# Tuning an antibody Fv against an Arthrobacter VapC toxin

The starting design was an antibody Fv seated on a largely helical face of a VapC family toxin, from an Arthrobacter type II toxin-antitoxin system. All structures and binding outcomes here were computed, not measured.

Target: MIYVDTSALAKIIVPERESEQLRRFFGTTENDRLATSHLTVVELHRTALRHPQVALTQTIASVLSHLNTTAMTQEIVNRAAALKPAALRALDAIHVATALEIRADLLVTYDRRMVEACQANNLEVVSPGAS

Starting design: VH: EVQLQQSGPELVQPGASVKISCKTSGYNLIFVIMHWVKQSHGKSLEWIGGIYAASGITSYKQSFKDKATLTVDKSSSTAYMELNSLTSEDSAVYYCATELTPYWGQGTLVTVSA VL: DILLTQSPAILSVSPGERVSFSCRASQSVDDYLHWFQQRINGSPRLLIEYGSTSVSGIPSRFSGSGSGTDFTLTINSVESEDIADYYCQQGYYLPYTFGSGTKLEIK

This is the structural model for those sequences.
Amino acid sequence: MIYVDTSALAKIIVPERESEQLRRFFGTTENDRLATSHLTVVELHRTALRHPQVALTQTIASVLSHLNTTAMTQEIVNRAAALKPAALRALDAIHVATALEIRADLLVTYDRRMVEACQANNLEVVSPGAS
Amino acid sequence: EVQLQQSGPELVQPGASVKISCKTSGYNLIFVIMHWVKQSHGKSLEWIGGIYAASGITSYKQSFKDKATLTVDKSSSTAYMELNSLTSEDSAVYYCATELTPYWGQGTLVTVSA
Amino acid sequence: DILLTQSPAILSVSPGERVSFSCRASQSVDDYLHWFQQRINGSPRLLIEYGSTSVSGIPSRFSGSGSGTDFTLTINSVESEDIADYYCQQGYYLPYTFGSGTKLEIK
Repeated sequence: MIYVDTSALAKIIVPERESEQLRRFFGTTENDRLATSHLTVVELHRTALRHPQVALTQTIASVLSHLNTTAMTQEIVNRAAALKPAALRALDAIHVATALEIRADLLVTYDRRMVEACQANNLEVVSPGAS
Repeated sequence: EVQLQQSGPELVQPGASVKISCKTSGYNLIFVIMHWVKQSHGKSLEWIGGIYAASGITSYKQSFKDKATLTVDKSSSTAYMELNSLTSEDSAVYYCATELTPYWGQGTLVTVSA
Repeated sequence: DILLTQSPAILSVSPGERVSFSCRASQSVDDYLHWFQQRINGSPRLLIEYGSTSVSGIPSRFSGSGSGTDFTLTINSVESEDIADYYCQQGYYLPYTFGSGTKLEIK
């Protein structure tokens, strides 16, 4: 399983030349191997409300229909609440906890804080095309 | 294995339209941009435009904005390019190509007869 | 539109020789410059992406170098199957553009 956070899905939703390698990664990855959280669904739609571009909501729905979306179970909540380090933000803790609960081999992100959170919790992390 | 299979050659009269298909397999079309390229006989390659299936957003070279229309049928994993109001200058081989390198279609020859 | 100037128009070499293809962009395209091979009656085939990145399944005799405006494709030991037209393409600015090509001939 490959967990994809909000920052990575945002790059899939609004394509730019800088995200070509991320698009290749998604295009060649089996759909049943891609996962995210119900938190991600909320975050993307809240962002779309603040930036009312044409078809953005439909694009979000279309992209999300090709990923496994994990519910925020009590087990995920309990794990997120206990994750080290203590400075980890609550939303980041939920993403990492979700990735750990689904036993993700890899987390895909472009958020520096998320990279640090993954490293602190021994979760492999990549940012395709970033240097 | 990624494959792009284009529809067969077209022999058409001036003023007609054609719709070229590009059926894809071995990848998820929704996450990638499909590009279309023209090659006139003895000439270099010319980018026509691209379509991102996830959003339906298209971009076109200015000279093709009134000539070409790009669409995608997600359920059949097939991209389409329609060329309208054909003239002899539209006689060329047309390719579909993804940003998933190195994959190009085999090309579709369009011949516009006088 | 970005003009890609390829030189020379024709390269004629013997088997086993090293050959280089030049592509110059009218303004910087960063490393968004890609090289294609097109054999007679064939589709374009990607050889090198992003100036110098090797593509899976392409023979190691093909290499690329350069960034910004000046790019080079090199075949370190030409084989008879390399008879083709070679194109550069930039993907930095819309509309994307191709060079006019260099034809490789084997003596």

HC and LC mark the antibody's heavy and light chains, each numbered sequentially. In CDR-H1, HC Phe31 lay in a mostly hydrophobic patch formed by target Ile12, Phe26, Leu34, His66 and Leu67. HC Val32, Ile33, Tyr52 and Glu99 surrounded target Arg23, while the LC faced a polar stretch comprising target Arg17, Glu20, Gln21 and Arg24. Each design was made from the best so far, called the parent sequence, and compared with it.

## The hydrophobic patch and the light chain edge

HC F31I with LC E49D/G91R/Y92D ranked lower than the starting design. The isoleucine still touched target Ile12 and Phe26 and picked up Gly27, but no longer reached Leu34, His66 or Leu67. LC Asp49, Arg91 and Asp92 formed salt bridges with target Arg24, Glu20 and Arg17 respectively, although LC Arg91 also sat near the positive charge of target Arg24. The new ion pairs may have been too little compensation for a poorly filled patch.

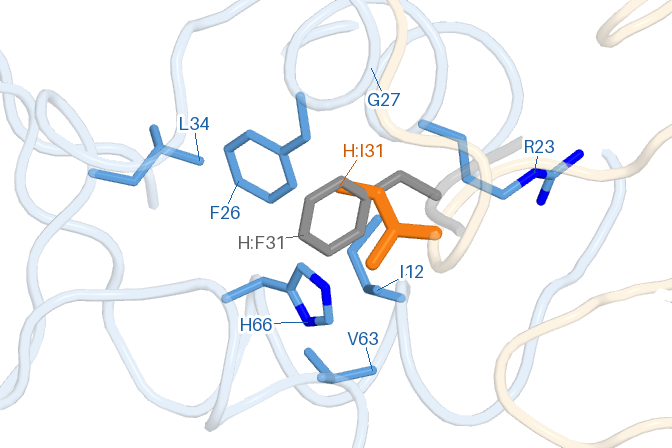
HC F31I, with the old side chain gray, the new one orange, and target residues including Ile12, Phe26, Leu34 and His66 blue. Dashes in these pictures mark polar contacts in a single prediction; the text follows the consensus of the predictions, so the two can differ.

HC F31P with LC Y32E/G91K was far inferior by the score, and the Fv could not be placed reliably. Proline lacks both phenylalanine's reach and a backbone NH, and the LC ring that had rested on target Arg17 was gone too. Either change could have contributed.

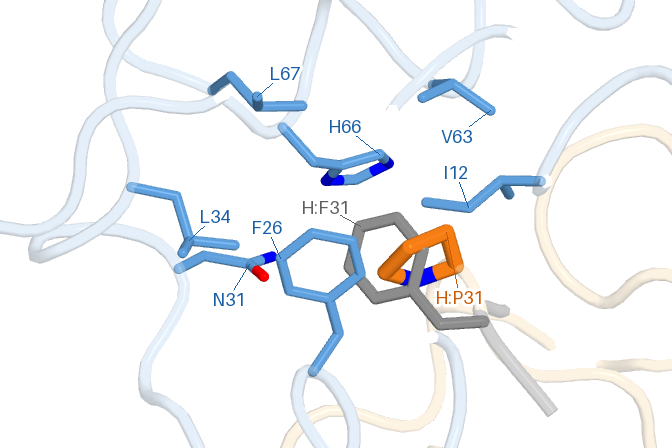
HC F31P beside target Ile12, Phe26, Leu34, His66 and Leu67.

## Around target Glu20, Arg23 and Arg24

In CDR-H3, HC E99G/L100G/P102A ranked far lower, with no dependable binding geometry. In the parent sequence, HC Glu99 had paired with target Arg23 and HC Leu100 had leaned on target Arg24, while HC Pro102 made no lasting contact. On this parent, trimming the loop may have removed support the interface needed.

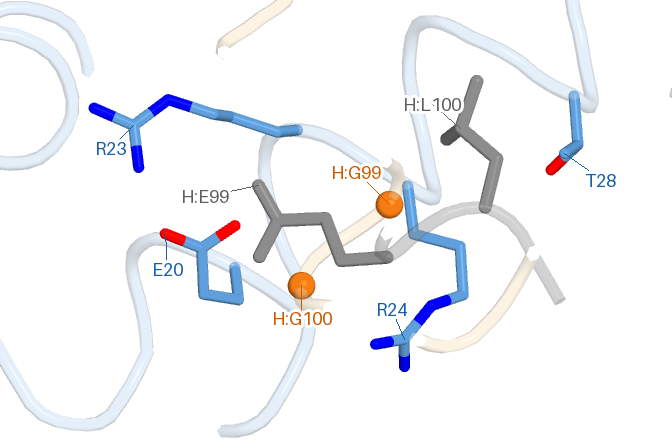
HC E99G/L100G near target Glu20, Arg23 and Arg24.

HC L100T with LC Y50F was expected to hurt badly. The mutations shortened the side chain against target Arg24 and deleted the LC hydroxyl that had hydrogen bonded to target Glu20. The modelled complex was too uncertain to show which mattered.

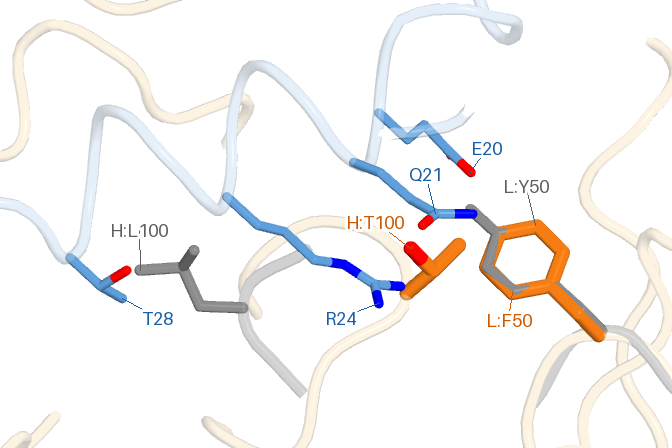
LC Y50F and HC L100T, overlaid on the parent's pose, with target Glu20, Gln21 and Arg24.

## CDR-H2 and neighbouring CDR-H1

HC I33V/Y52Q ranked far below the parent sequence and yielded no trustworthy pose. Both original residues had lain against target Arg23, and the tyrosine had also touched target Ile12 and Pro15 and bonded to the Ile12 backbone. Reduced nonpolar surface was a plausible cause.

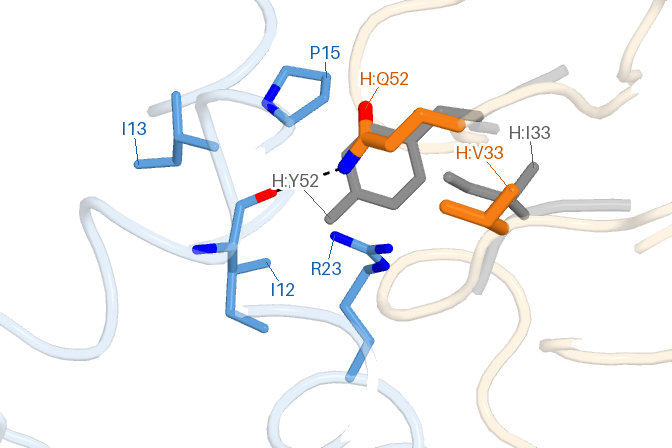
HC I33V/Y52Q next to target Ile12, Pro15 and Arg23.

HC V32N/Y52L/A54V/I57L ranked higher and became the parent sequence. HC Asn32 kept valine's contact with target Arg23 and added a hydrogen bond to its backbone, which a valine side chain cannot make. Where alanine had only grazed the surface, HC Val54 nestled against target Ser62, Val63 and His66, and its backbone bonded to Ser62. HC Leu57 reached target Thr59, and HC Phe31 gained target Val63. Together these gains apparently outweighed the tyrosine contacts given up by HC Leu52.

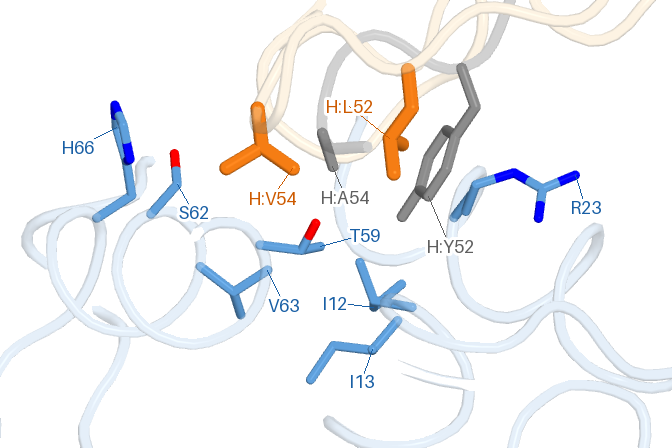
HC Y52L/A54V with target Ile12, Arg23, Ser62, Val63 and His66.

By the score, HC Y27F/N28Y/I30L with LC D30Y was far inferior. HC Tyr28 kept the backbone pairing with target Gly27 but lost asparagine's hydrogen bonds to target Asn31 and the Thr29 backbone. HC Leu30 no longer touched target Asn31, and LC Tyr30 gave up a salt bridge to target Arg17. HC Phe27 added contact with target Thr28, but extra packing seemed a poor exchange for those polar interactions.

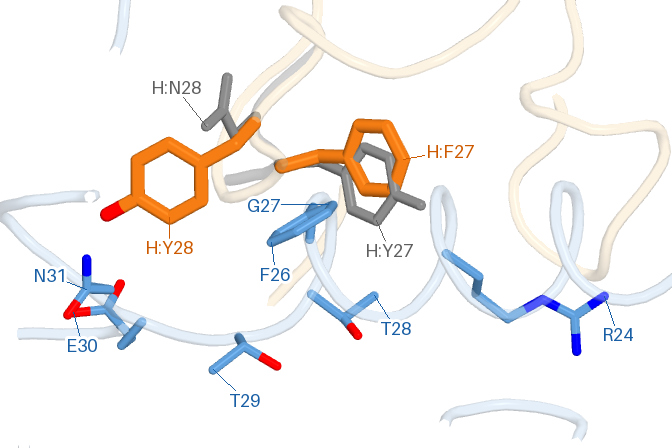
HC Y27F/N28Y along target Gly27, Thr28, Thr29 and Asn31.

## The heavy chain loops around target Arg23

HC E99G with LC T53E was expected to help, and both mutations were carried forward. The contacts did not readily explain why. Glycine surrendered the salt bridge to target Arg23, and LC Glu53 found no steady partner, although HC Phe31 gained a backbone hydrogen bond to target Arg23. Relief of repulsion was one possibility, since HC Glu99 had been close to target Glu20 in the starting design.

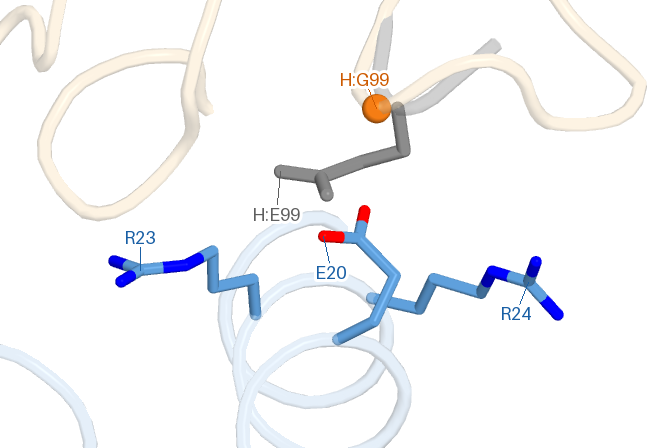
HC E99G facing target Glu20, Arg23 and Arg24.

HC Y27R/I33L/L52R/V54P ranked much lower, and no convincing complex emerged. Proline replaced the valine fitted against target Ser62, Val63 and His66 and may have distorted CDR-H2. Arginine at HC 52 could also have been repelled by target Arg23.

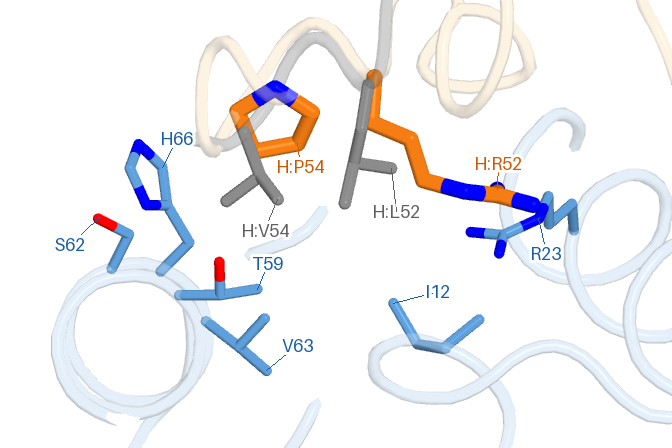
HC L52R/V54P, overlaid on the parent's pose, with target Arg23, Ser62, Val63 and His66.

HC F31V/N32W was expected to hurt severely. Its placement was uncertain, but valine probably underfilled the hydrophobic patch, while tryptophan put a bulky ring where a small amide had bonded to the target Arg23 backbone.

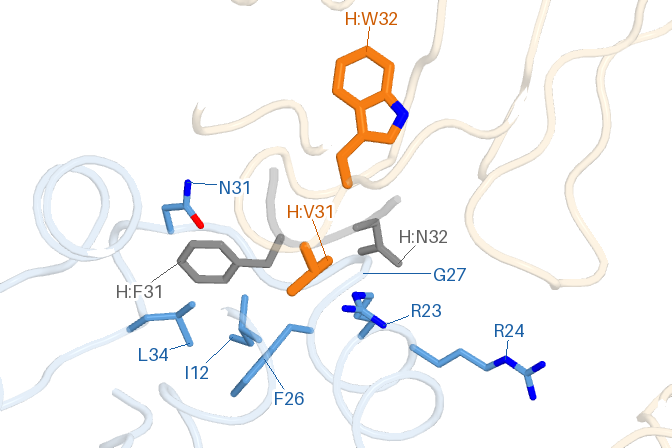
HC F31V/N32W among target Ile12, Arg23, Phe26 and Leu34.

## CDR-H3 and CDR-H1 along the Arg23–Arg24 helix

HC L29I/L100G/P102A was superior by the score and became the parent sequence. None of the replaced residues had held a steady target contact in the preceding parent, and HC Ile29 made none either. HC Ala102 now rested on target Arg24, the HC Gly99 backbone bonded to that arginine, and LC Glu53 bonded to target Gln21. Smaller residues probably let CDR-H3 settle against the helix.

This design contained all of HC E99G/L100G/P102A, the combination that had ranked far lower on the starting design. Its effect evidently depended on the surrounding sequence.

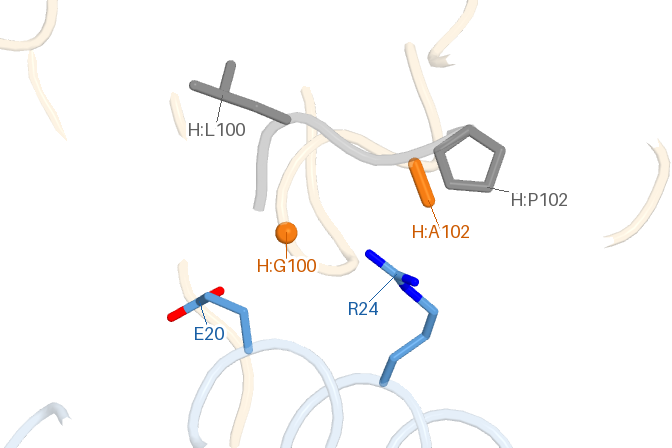
HC L100G/P102A beside target Glu20 and Arg24.

HC F31S/G100L/A102V with LC Y32F ranked far lower, leaving the binding mode unresolved. Small, polar serine was an unlikely substitute for a ring in the hydrophobic patch. The bulkier CDR-H3 or the missing LC hydroxyl near target Arg17 may have added to the cost.

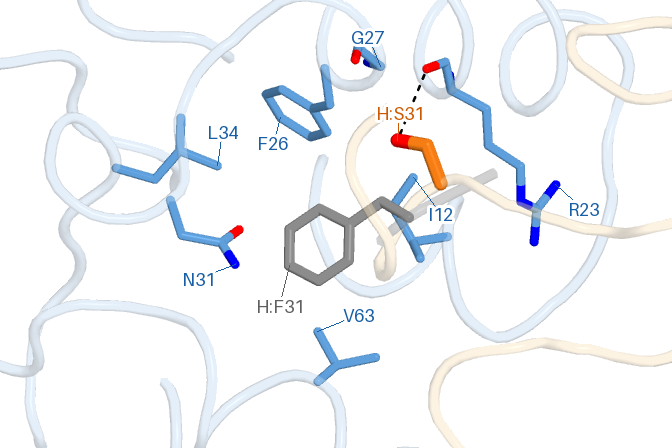
HC F31S with target Ile12, Phe26, Leu34 and Val63.

HC N32Q/G100L was far inferior by the score. Glutamine preserved the bond to the target Arg23 backbone, and leucine gained packing against target Glu20 and Arg24. However, HC Ala102 lost target Arg24, HC Phe31 traded target Leu34 for Leu67, and LC Glu49 lost its bond to target Gln21. Added bulk may have displaced neighbouring residues, though these modest shifts did not fully explain so large a drop.

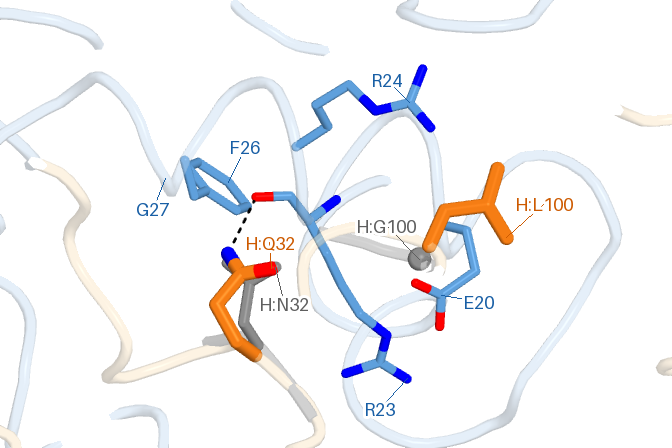
HC N32Q/G100L against target Glu20, Arg23 and Arg24.

HC N32T/G56D/G99D with LC D30N was expected to hurt greatly. HC Thr32 only brushed target Arg23, without the backbone bond, and HC Asn28 lost its bonds to target Thr29 and Asn31. HC Asp99 touched target Arg23 and Arg24 but returned negative charge to the vicinity of Glu20. Neither HC Asp56 nor LC Asn30 engaged the target steadily, so a loosened CDR-H1 seemed a likely contributor.

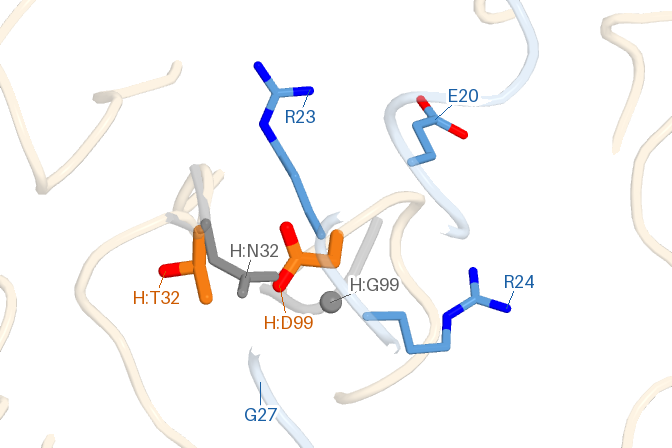
HC N32T/G99D near target Glu20, Arg23 and Arg24.

## The whole interface

The best design carried HC L29I/V32N/Y52L/A54V/I57L/E99G/L100G/P102A and LC T53E. It ranked far higher than the start, with a confidently predicted interface.

Final design: VH: EVQLQQSGPELVQPGASVKISCKTSGYNIIFNIMHWVKQSHGKSLEWIGGILAVSGLTSYKQSFKDKATLTVDKSSSTAYMELNSLTSEDSAVYYCATGGTAYWGQGTLVTVSA VL: DILLTQSPAILSVSPGERVSFSCRASQSVDDYLHWFQQRINGSPRLLIEYGSESVSGIPSRFSGSGSGTDFTLTINSVESEDIADYYCQQGYYLPYTFGSGTKLEIK

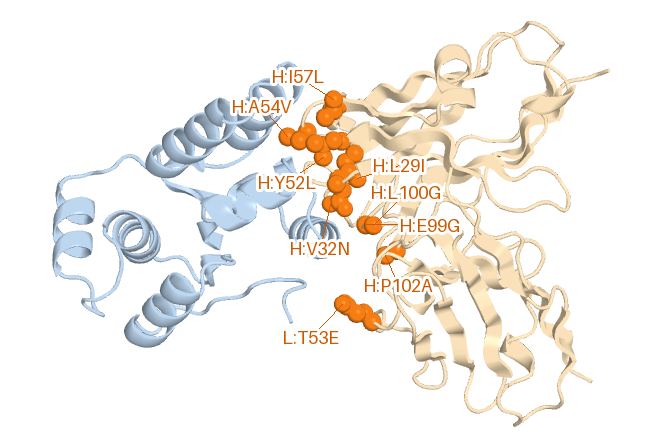
The final complex, with the target pale blue, the Fv pale orange, and side chains that differ from the start as orange spheres.

The predictions favored an aromatic anchor at HC 31, covering target Ile12, Phe26, Leu34, Val63 and His66. Every design that replaced this phenylalanine ranked lower. Around it, they favored short amides: HC Asn28 for target Thr29 and Asn31, and HC Asn32 for the target Arg23 backbone. Compact hydrophobic residues suited HC 33, against target Arg23, and HC 54, against the target helix bearing Ser62, Val63 and His66.

With those CDR-H1 and CDR-H2 contacts established, the predictions preferred small residues at HC 99, 100 and 102 beside target Arg24. On the polar edge, acidic LC Asp31, Glu49 and Glu53, together with LC Tyr32 and Tyr50, complemented target Arg17, Gln21 and Arg24.

They disfavored designs that shrank the anchor, replaced either asparagine, trimmed CDR-H3 before the other loops were adjusted, or restored bulk or negative charge to it afterward. Every design changed several residues at once, so these preferences are best supported as combinations.